# A nanobody on the strands and loops of a DUF1036 protein

The surface this nanobody covers is a patch of beta strands and neighbouring loops, where aromatic and aliphatic side chains lie among charged ones. It belongs to the target, a DUF1036 domain-containing protein from unclassified Alphaproteobacteria, and the sequence shown may be one domain of it. All structures and outcomes here are model predictions, so experiments could give different results.

Target: MLLSALAGMVVAADLPAAAQSQTPATAPDGFRVCNLTGGEVEVAKALNVKGKSGDPNDIISEGWYKFAAGECAMLWTGKLKYRYYLLYAQNKKTKQEWAGEHWICVSREPFTIRKGICDASQYRRRFFQVDTGKKDSWTQNLRP

Starting nanobody: EVQLVESGGGLVQAGGSLRLSCVASGIDFGFHNMAWYRQPPGNERDWVATILFRNIAYADSVKGRFTVSRDNAKNTLYLQMNSLEPEDTATYYCWDGFNDIWGQGTLVTVSS

Folding the sequences together gives this model.
Amino acid sequence: MLLSALAGMVVAADLPAAAQSQTPATAPDGFRVCNLTGGEVEVAKALNVKGKSGDPNDIISEGWYKFAAGECAMLWTGKLKYRYYLLYAQNKKTKQEWAGEHWICVSREPFTIRKGICDASQYRRRFFQVDTGKKDSWTQNLRP
Amino acid sequence: EVQLVESGGGLVQAGGSLRLSCVASGIDFGFHNMAWYRQPPGNERDWVATILFRNIAYADSVKGRFTVSRDNAKNTLYLQMNSLEPEDTATYYCWDGFNDIWGQGTLVTVSS
Repeated sequence: MLLSALAGMVVAADLPAAAQSQTPATAPDGFRVCNLTGGEVEVAKALNVKGKSGDPNDIISEGWYKFAAGECAMLWTGKLKYRYYLLYAQNKKTKQEWAGEHWICVSREPFTIRKGICDASQYRRRFFQVDTGKKDSWTQNLRP
Repeated sequence: EVQLVESGGGLVQAGGSLRLSCVASGIDFGFHNMAWYRQPPGNERDWVATILFRNIAYADSVKGRFTVSRDNAKNTLYLQMNSLEPEDTATYYCWDGFNDIWGQGTLVTVSS
């Protein structure tokens, strides 16, 4: 006696791969970071712009971007101009870090640092490098 | 080309309020470190407040009286200044940290 609610359920909804690959058709270009952890993560971003800002030693670092659990944000907007980007992230409560091998200046208070030499109130963190493969956009997930 | 234009300065009596605006063009600044600085007459430029995404900080001298905010749809940074004191007299500047760009400044004069 069942009309077979057949209809909707069965079909399209059962394509997990299609559902997983469904991206917004008009998602803007840029470098997105997503906090896929259960807690707040703070992120510092950095970029080496040698030869483009006039000072051949310019490394620009900026932070702290505070991401709530599950939150995403665009840290660079527009089509990506570089292949390599630098990030450092930490959860100050759990002490978890997302780090690499690039020592770059940061500060406790919100900062933008344009020189590679830390001032007295600044300190270094080991940023990890992201290779975007010259794509126009990137999403970097921070996982537990 | 990135440009920052401040407005909203003027003469106000002590205890009064002003709201400064900084309109940015040529960028989507919603993800940049943006800040307000001020330069009292005859003195160096002092940091006032910073807003970077969800991270907001204030100089001790303005904490509790000033509020920085932004409207990303209008590409505009604000500084709400309450309980103004004569020592708040200064030219106020907007700064985009990522591009290292300053506005032209807007003068605030607080009379006693």

Numbering runs sequentially along each chain and follows no antibody scheme. Each round modifies the reference, the best design so far, and is compared with it.

## CDR2 and CDR1 along the strands

Round 1 makes F53L/N55L in CDR2. Binder F53 lies against target Y65, K66, E71 and A73, while binder N55 hydrogen-bonds to the backbone of target W64 and touches P110. The variant ranks worse and is set aside. It has no reliable pose, so its contacts are unknown. Losing an aromatic face or a polar partner could each be responsible.

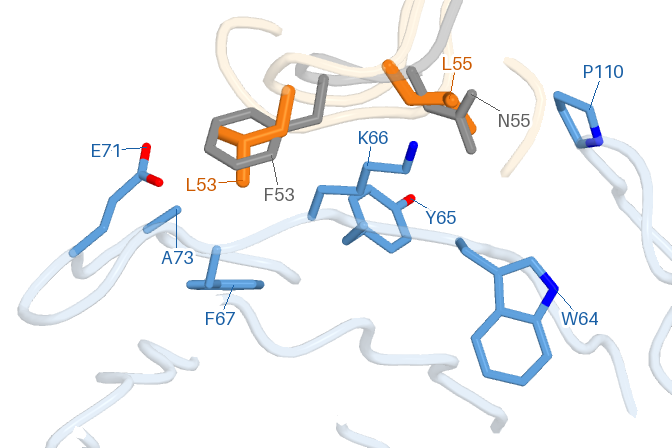
F53L/N55L near target W64, Y65, K66 and P110, with old side chains gray, new ones orange and target residues blue. The close-ups each come from a single predicted structure, whose polar contacts are dashed; the text counts only contacts that most of the models share.

Round 2 brings F29I/F31V to CDR1. Binder F29 has no lasting target contact, and F31 rests on target A73 and M74. Predicted affinity rises, and this becomes the reference. I29 also stays clear, but V31 packs against target M74 and L75 and forms backbone hydrogen bonds with K45 and Y65. Binder R54 gains a bond to the target K66 backbone, while F53 loses target E71. A smaller residue at 31 may let the loop settle closer, though F29I could also reshape it.

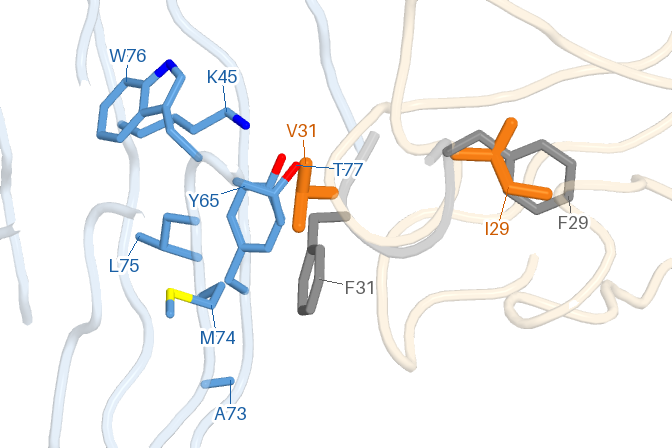
F29I/F31V with target K45, Y65, M74 and L75.

Round 3 tests V31W, replacing the valine that sits on target M74 and L75 and bonds through its backbone to K45 and Y65. Computed binding goes down, so V31 stays. No dependable pose emerges, but the indole is plausibly too bulky for that close approach.

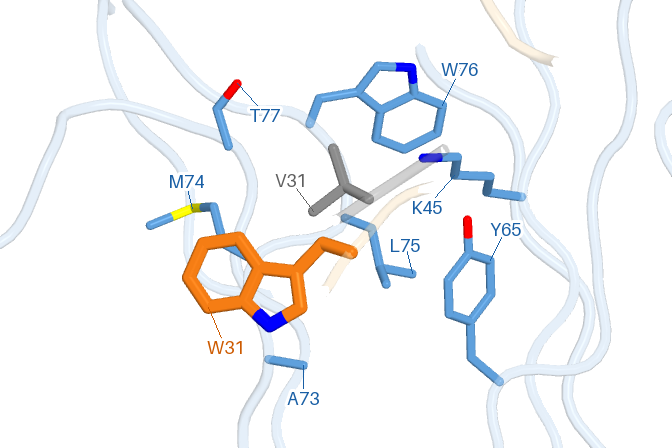
V31W beside target K45, Y65, M74 and L75.

Round 4 combines V31P/N55F, changing the same valine and the asparagine bonded to target W64. This design is predicted to bind much more weakly and is dropped. Its placement is uncertain. Proline lacks a backbone NH and restricts the loop, and phenylalanine may crowd position 55, but the two effects cannot be separated.

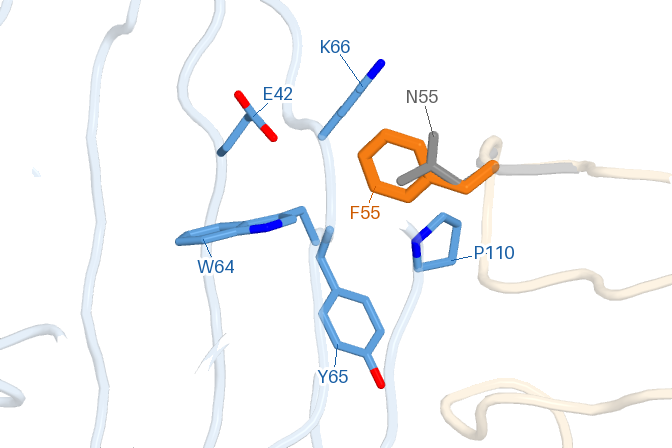
N55F near target W64, K66 and P110, with the variant laid onto the earlier design's pose.

Round 5 makes F53L alone. In the reference, the ring contacts target Y65, K66, F67 and A73. Predicted affinity falls sharply, and F53 is retained. Although the variant cannot be placed with confidence, the single change shows that hydrophobicity is not enough here. A broad, flat ring probably covers this stretch better than a branched chain.

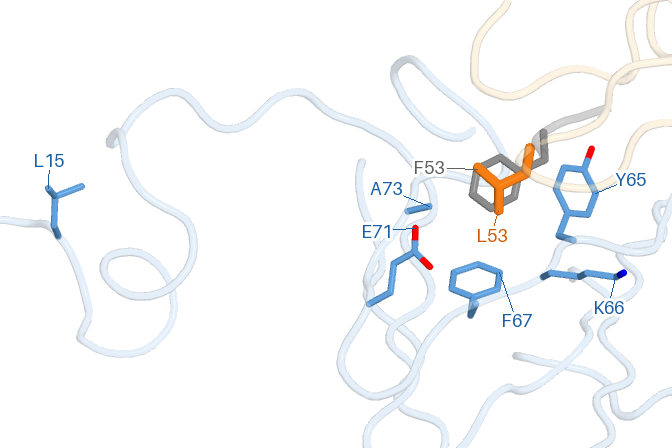
F53L among target Y65, K66, F67 and A73.

Round 6 pairs F53M/R54L. Next to that same ring, binder R54 forms a salt bridge with target E71 and a hydrogen bond to the K66 backbone. The pair ranks far worse and is discarded, again without a trustworthy pose. Methionine offers no ring and leucine no charge, and either loss could matter.

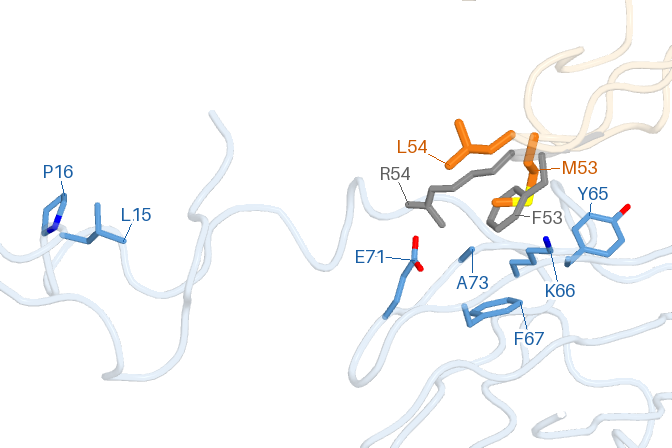
F53M/R54L with target Y65, K66, F67 and E71.

## CDR3 and the neighbouring loops around target E62 and R114

Round 7 introduces L52F/N99D. Binder L52 packs against target E62, G63 and Y65, whereas N99 in CDR3 only grazes target R114. Computed binding goes down steeply, leaving the reference in place. With no settled pose, the cause is open. Phenylalanine may not fit so close to the strand, or the added negative charge may be unfavorable.

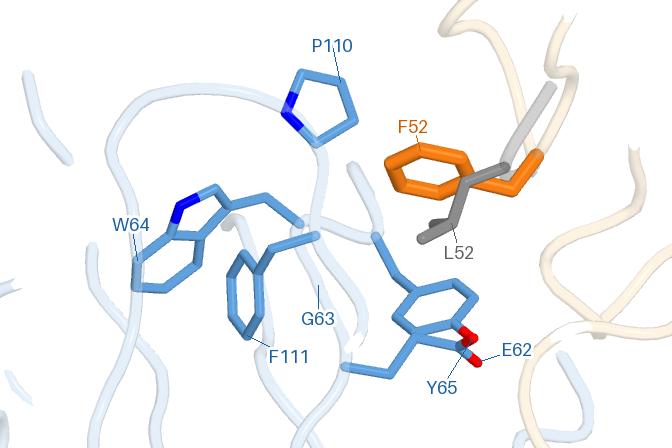
L52F against target E62, G63 and Y65.

Round 8 tries F98W. Binder F98 touches target K45, L47, I60 and E62 and has a backbone hydrogen bond with R114. The variant is predicted to bind much more tightly and becomes the reference. W98 keeps all those contacts, reaches target A46 and W76, and adds a backbone hydrogen bond with E62. The larger indole appears to fill space that phenylalanine leaves open, covering both hydrophobic residues and the carbon portions of charged side chains.

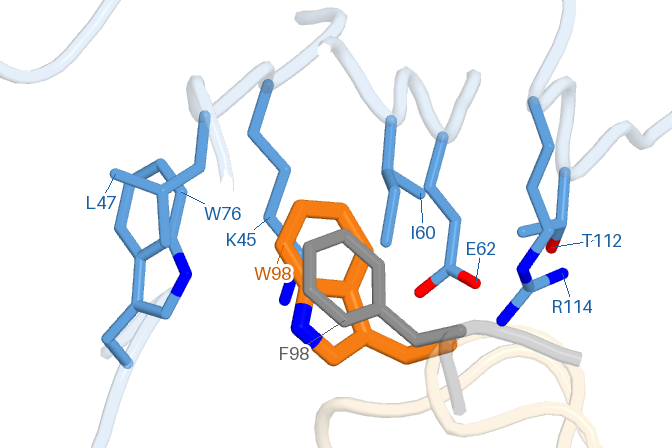
F98W among target K45, L47, I60, E62 and W76.

Round 9 makes N33I/R54K. Binder N33 hydrogen-bonds to target T112 and meets E62 through packing and a backbone bond, while R54 holds target E71 and K66. Predicted affinity falls a long way, and neither change is kept. I33 retains the E62 contacts and adds target P110 and F111, but loses the T112 bond. K54 keeps the salt bridge without the K66 bond. Binder W98 also loses its backbone bond with target E62, though V31 picks up target T77. The extra packing seems a poor exchange for the lost hydrogen bonds.

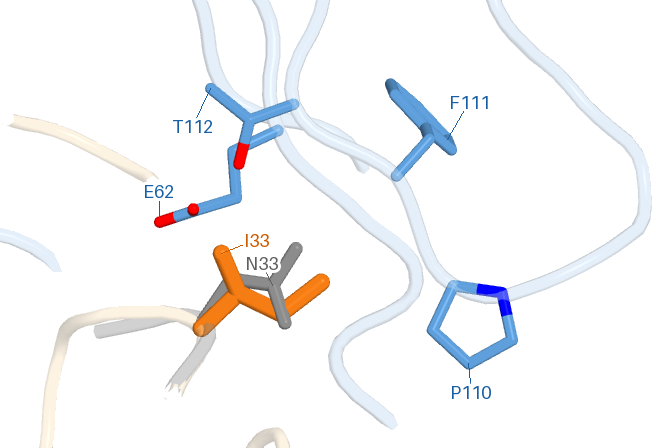
N33I with target E62, P110, F111 and T112.

Round 10 tests R54K/D100Q, changing the arginine paired with target E71 and K66, along with an aspartate that leans on target R114. The ranking is about the same, and the reference stands. This time K54 preserves both interactions. Q100 touches and hydrogen-bonds to target R114, while binder G97 loses its backbone bond to that residue, perhaps an even trade. Lysine looks tolerable at 54, which points to N33I as the likelier problem in round 9.

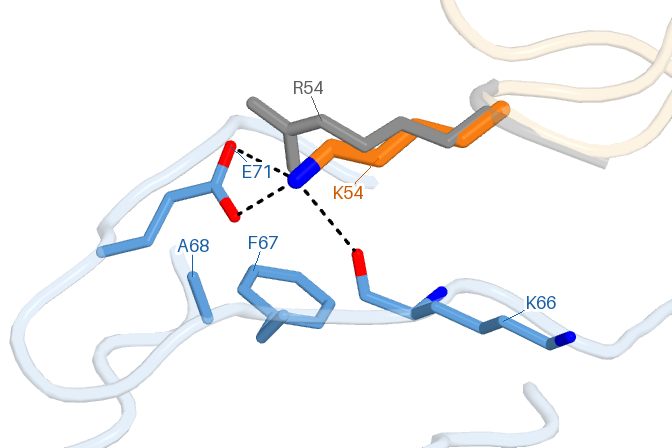
R54K beside target K66 and E71.

Round 11 applies L52W/F53T to the adjacent residues that cover target E62, G63, Y65, K66, F67 and A73. The design ranks far worse and is not carried forward. No convincing pose is found. The result fits both crowding at 52 and the loss of the ring at 53, without distinguishing them.

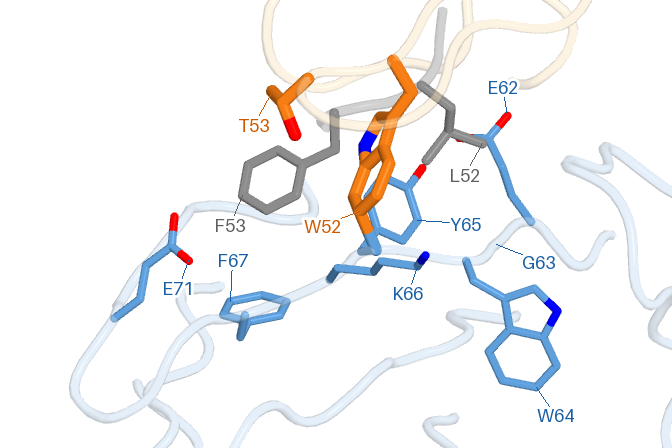
L52W/F53T along target E62, G63, Y65, K66 and F67.

Round 12 makes W98R/N99D. Binder W98 spans target K45, A46, L47, I60, E62 and W76, and N99 just brushes R114. The variant is predicted to bind far more weakly, so the reference is unchanged. R98 keeps the backbone bond with target R114 and forms a salt bridge with E62, but it gives up the ring's packing and puts positive charge near target K45. That exchange is the likely cost. D99 still hardly meets the target, though its own effect is not isolated.

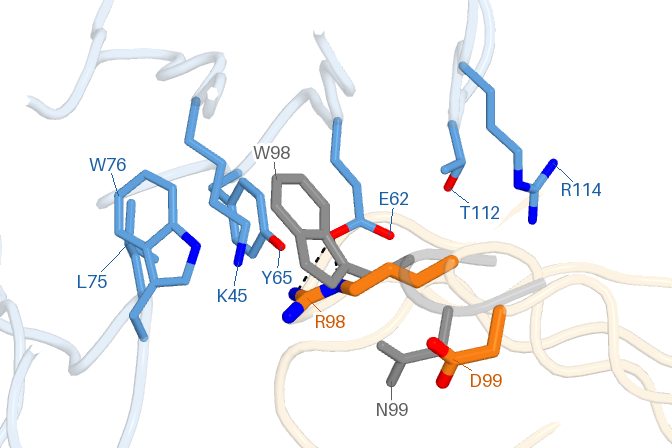
W98R/N99D near target K45, E62, W76 and R114.

## The edges at target R114 and W64

Round 13 tries D100S, shortening the side chain that rests on target R114. Computed binding is essentially level, and D100 stays. S100 makes only a glancing contact with target R114, and binder W98 gains target S61. Negative charge at 100 seems to contribute little, despite the nearby arginine.

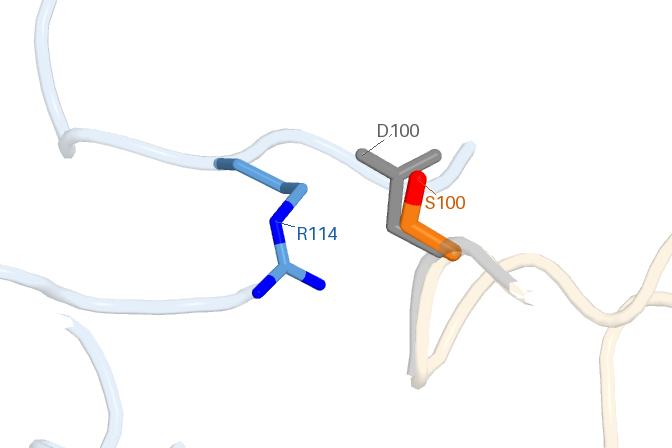
D100S next to target R114.

Round 14 combines H32S/N55K. Binder H32 lightly touches target E62 and Y65, and N55 bonds to the target W64 backbone and packs on P110. Predicted affinity falls, and both changes are dropped. S32 has no persistent contact, while K55 keeps target P110 but not the W64 bond. Binder W98 gains target S61, but the backbone bonds linking binder N33 to target E62 and binder R54 to target K66 disappear. Either change might be shifting the loops.

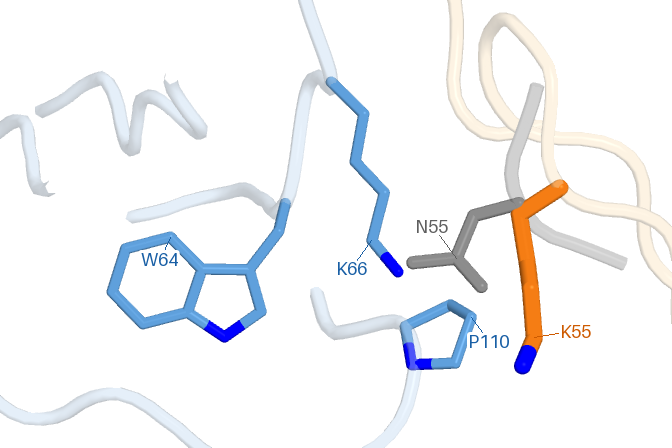
N55K near target W64, K66 and P110.

Round 15 makes N55S/D100N, at the residues touching target W64 and P110 on one side and R114 on the other. The pair ranks better and becomes the reference. S55 only skims target W64, K66 and P110, so the W64 hydrogen bond appears dispensable. N100 still packs on target R114, binder L52 reaches target P110, and W98 adds target S61. A smaller residue at 55 may let CDR2 settle, but the contacts do not clearly explain the gain or assign it to either change.

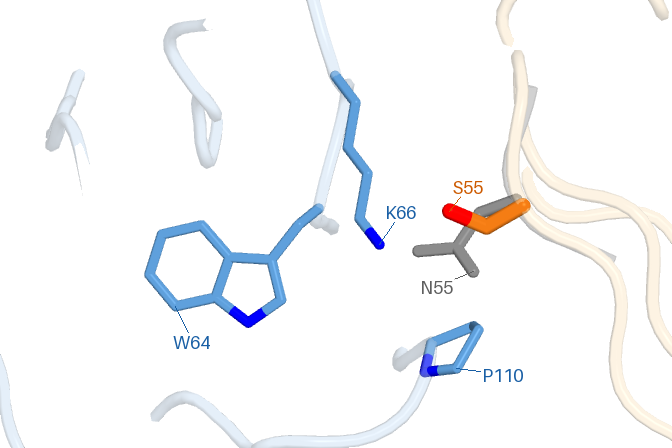
N55S with target W64, K66 and P110.

## The whole interface

The best design overall carries F29I/F31V/N55S/F98W/D100N. It ranks far better than the start, and its modelled interface is confident.

Final nanobody: EVQLVESGGGLVQAGGSLRLSCVASGIDIGVHNMAWYRQPPGNERDWVATILFRSIAYADSVKGRFTVSRDNAKNTLYLQMNSLEPEDTATYYCWDGWNNIWGQGTLVTVSS

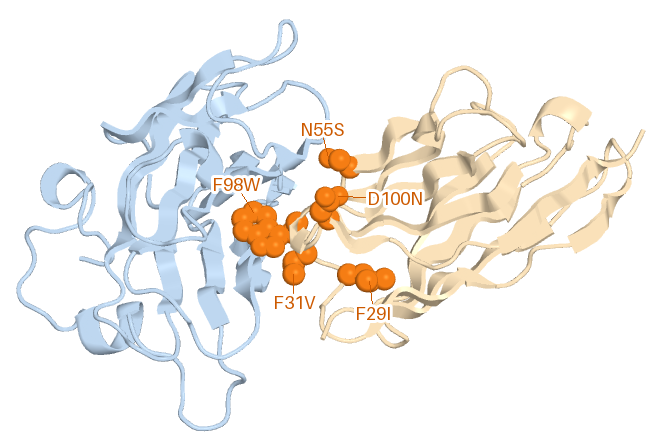
The final complex, with the target pale blue, the binder pale orange and side chains that differ from the start as orange spheres.

The predictions favor two aromatic anchors on the binder: tryptophan at 98, over target K45, L47, I60, E62 and W76, and phenylalanine at 53, over target Y65, K66, F67 and A73. Single changes support both. They also favor compact valine over tryptophan at 31, where the backbone bonds with target K45 and Y65.

Paired changes give less certain support for leucine at 52 against target G63 and Y65, asparagine at 33 for the bond to target T112, and a positive side chain at 54 facing target E71. A small polar residue appears to suit 55, while 100 accepts several polar side chains beside target R114.

The predictions argue against removing the ring at 53 or adding too much bulk at 31. More tentatively, they disfavor proline at 31, aromatics at 52, longer or hydrophobic side chains at 55, aspartate at 99, and positive charge at 98 next to target K45.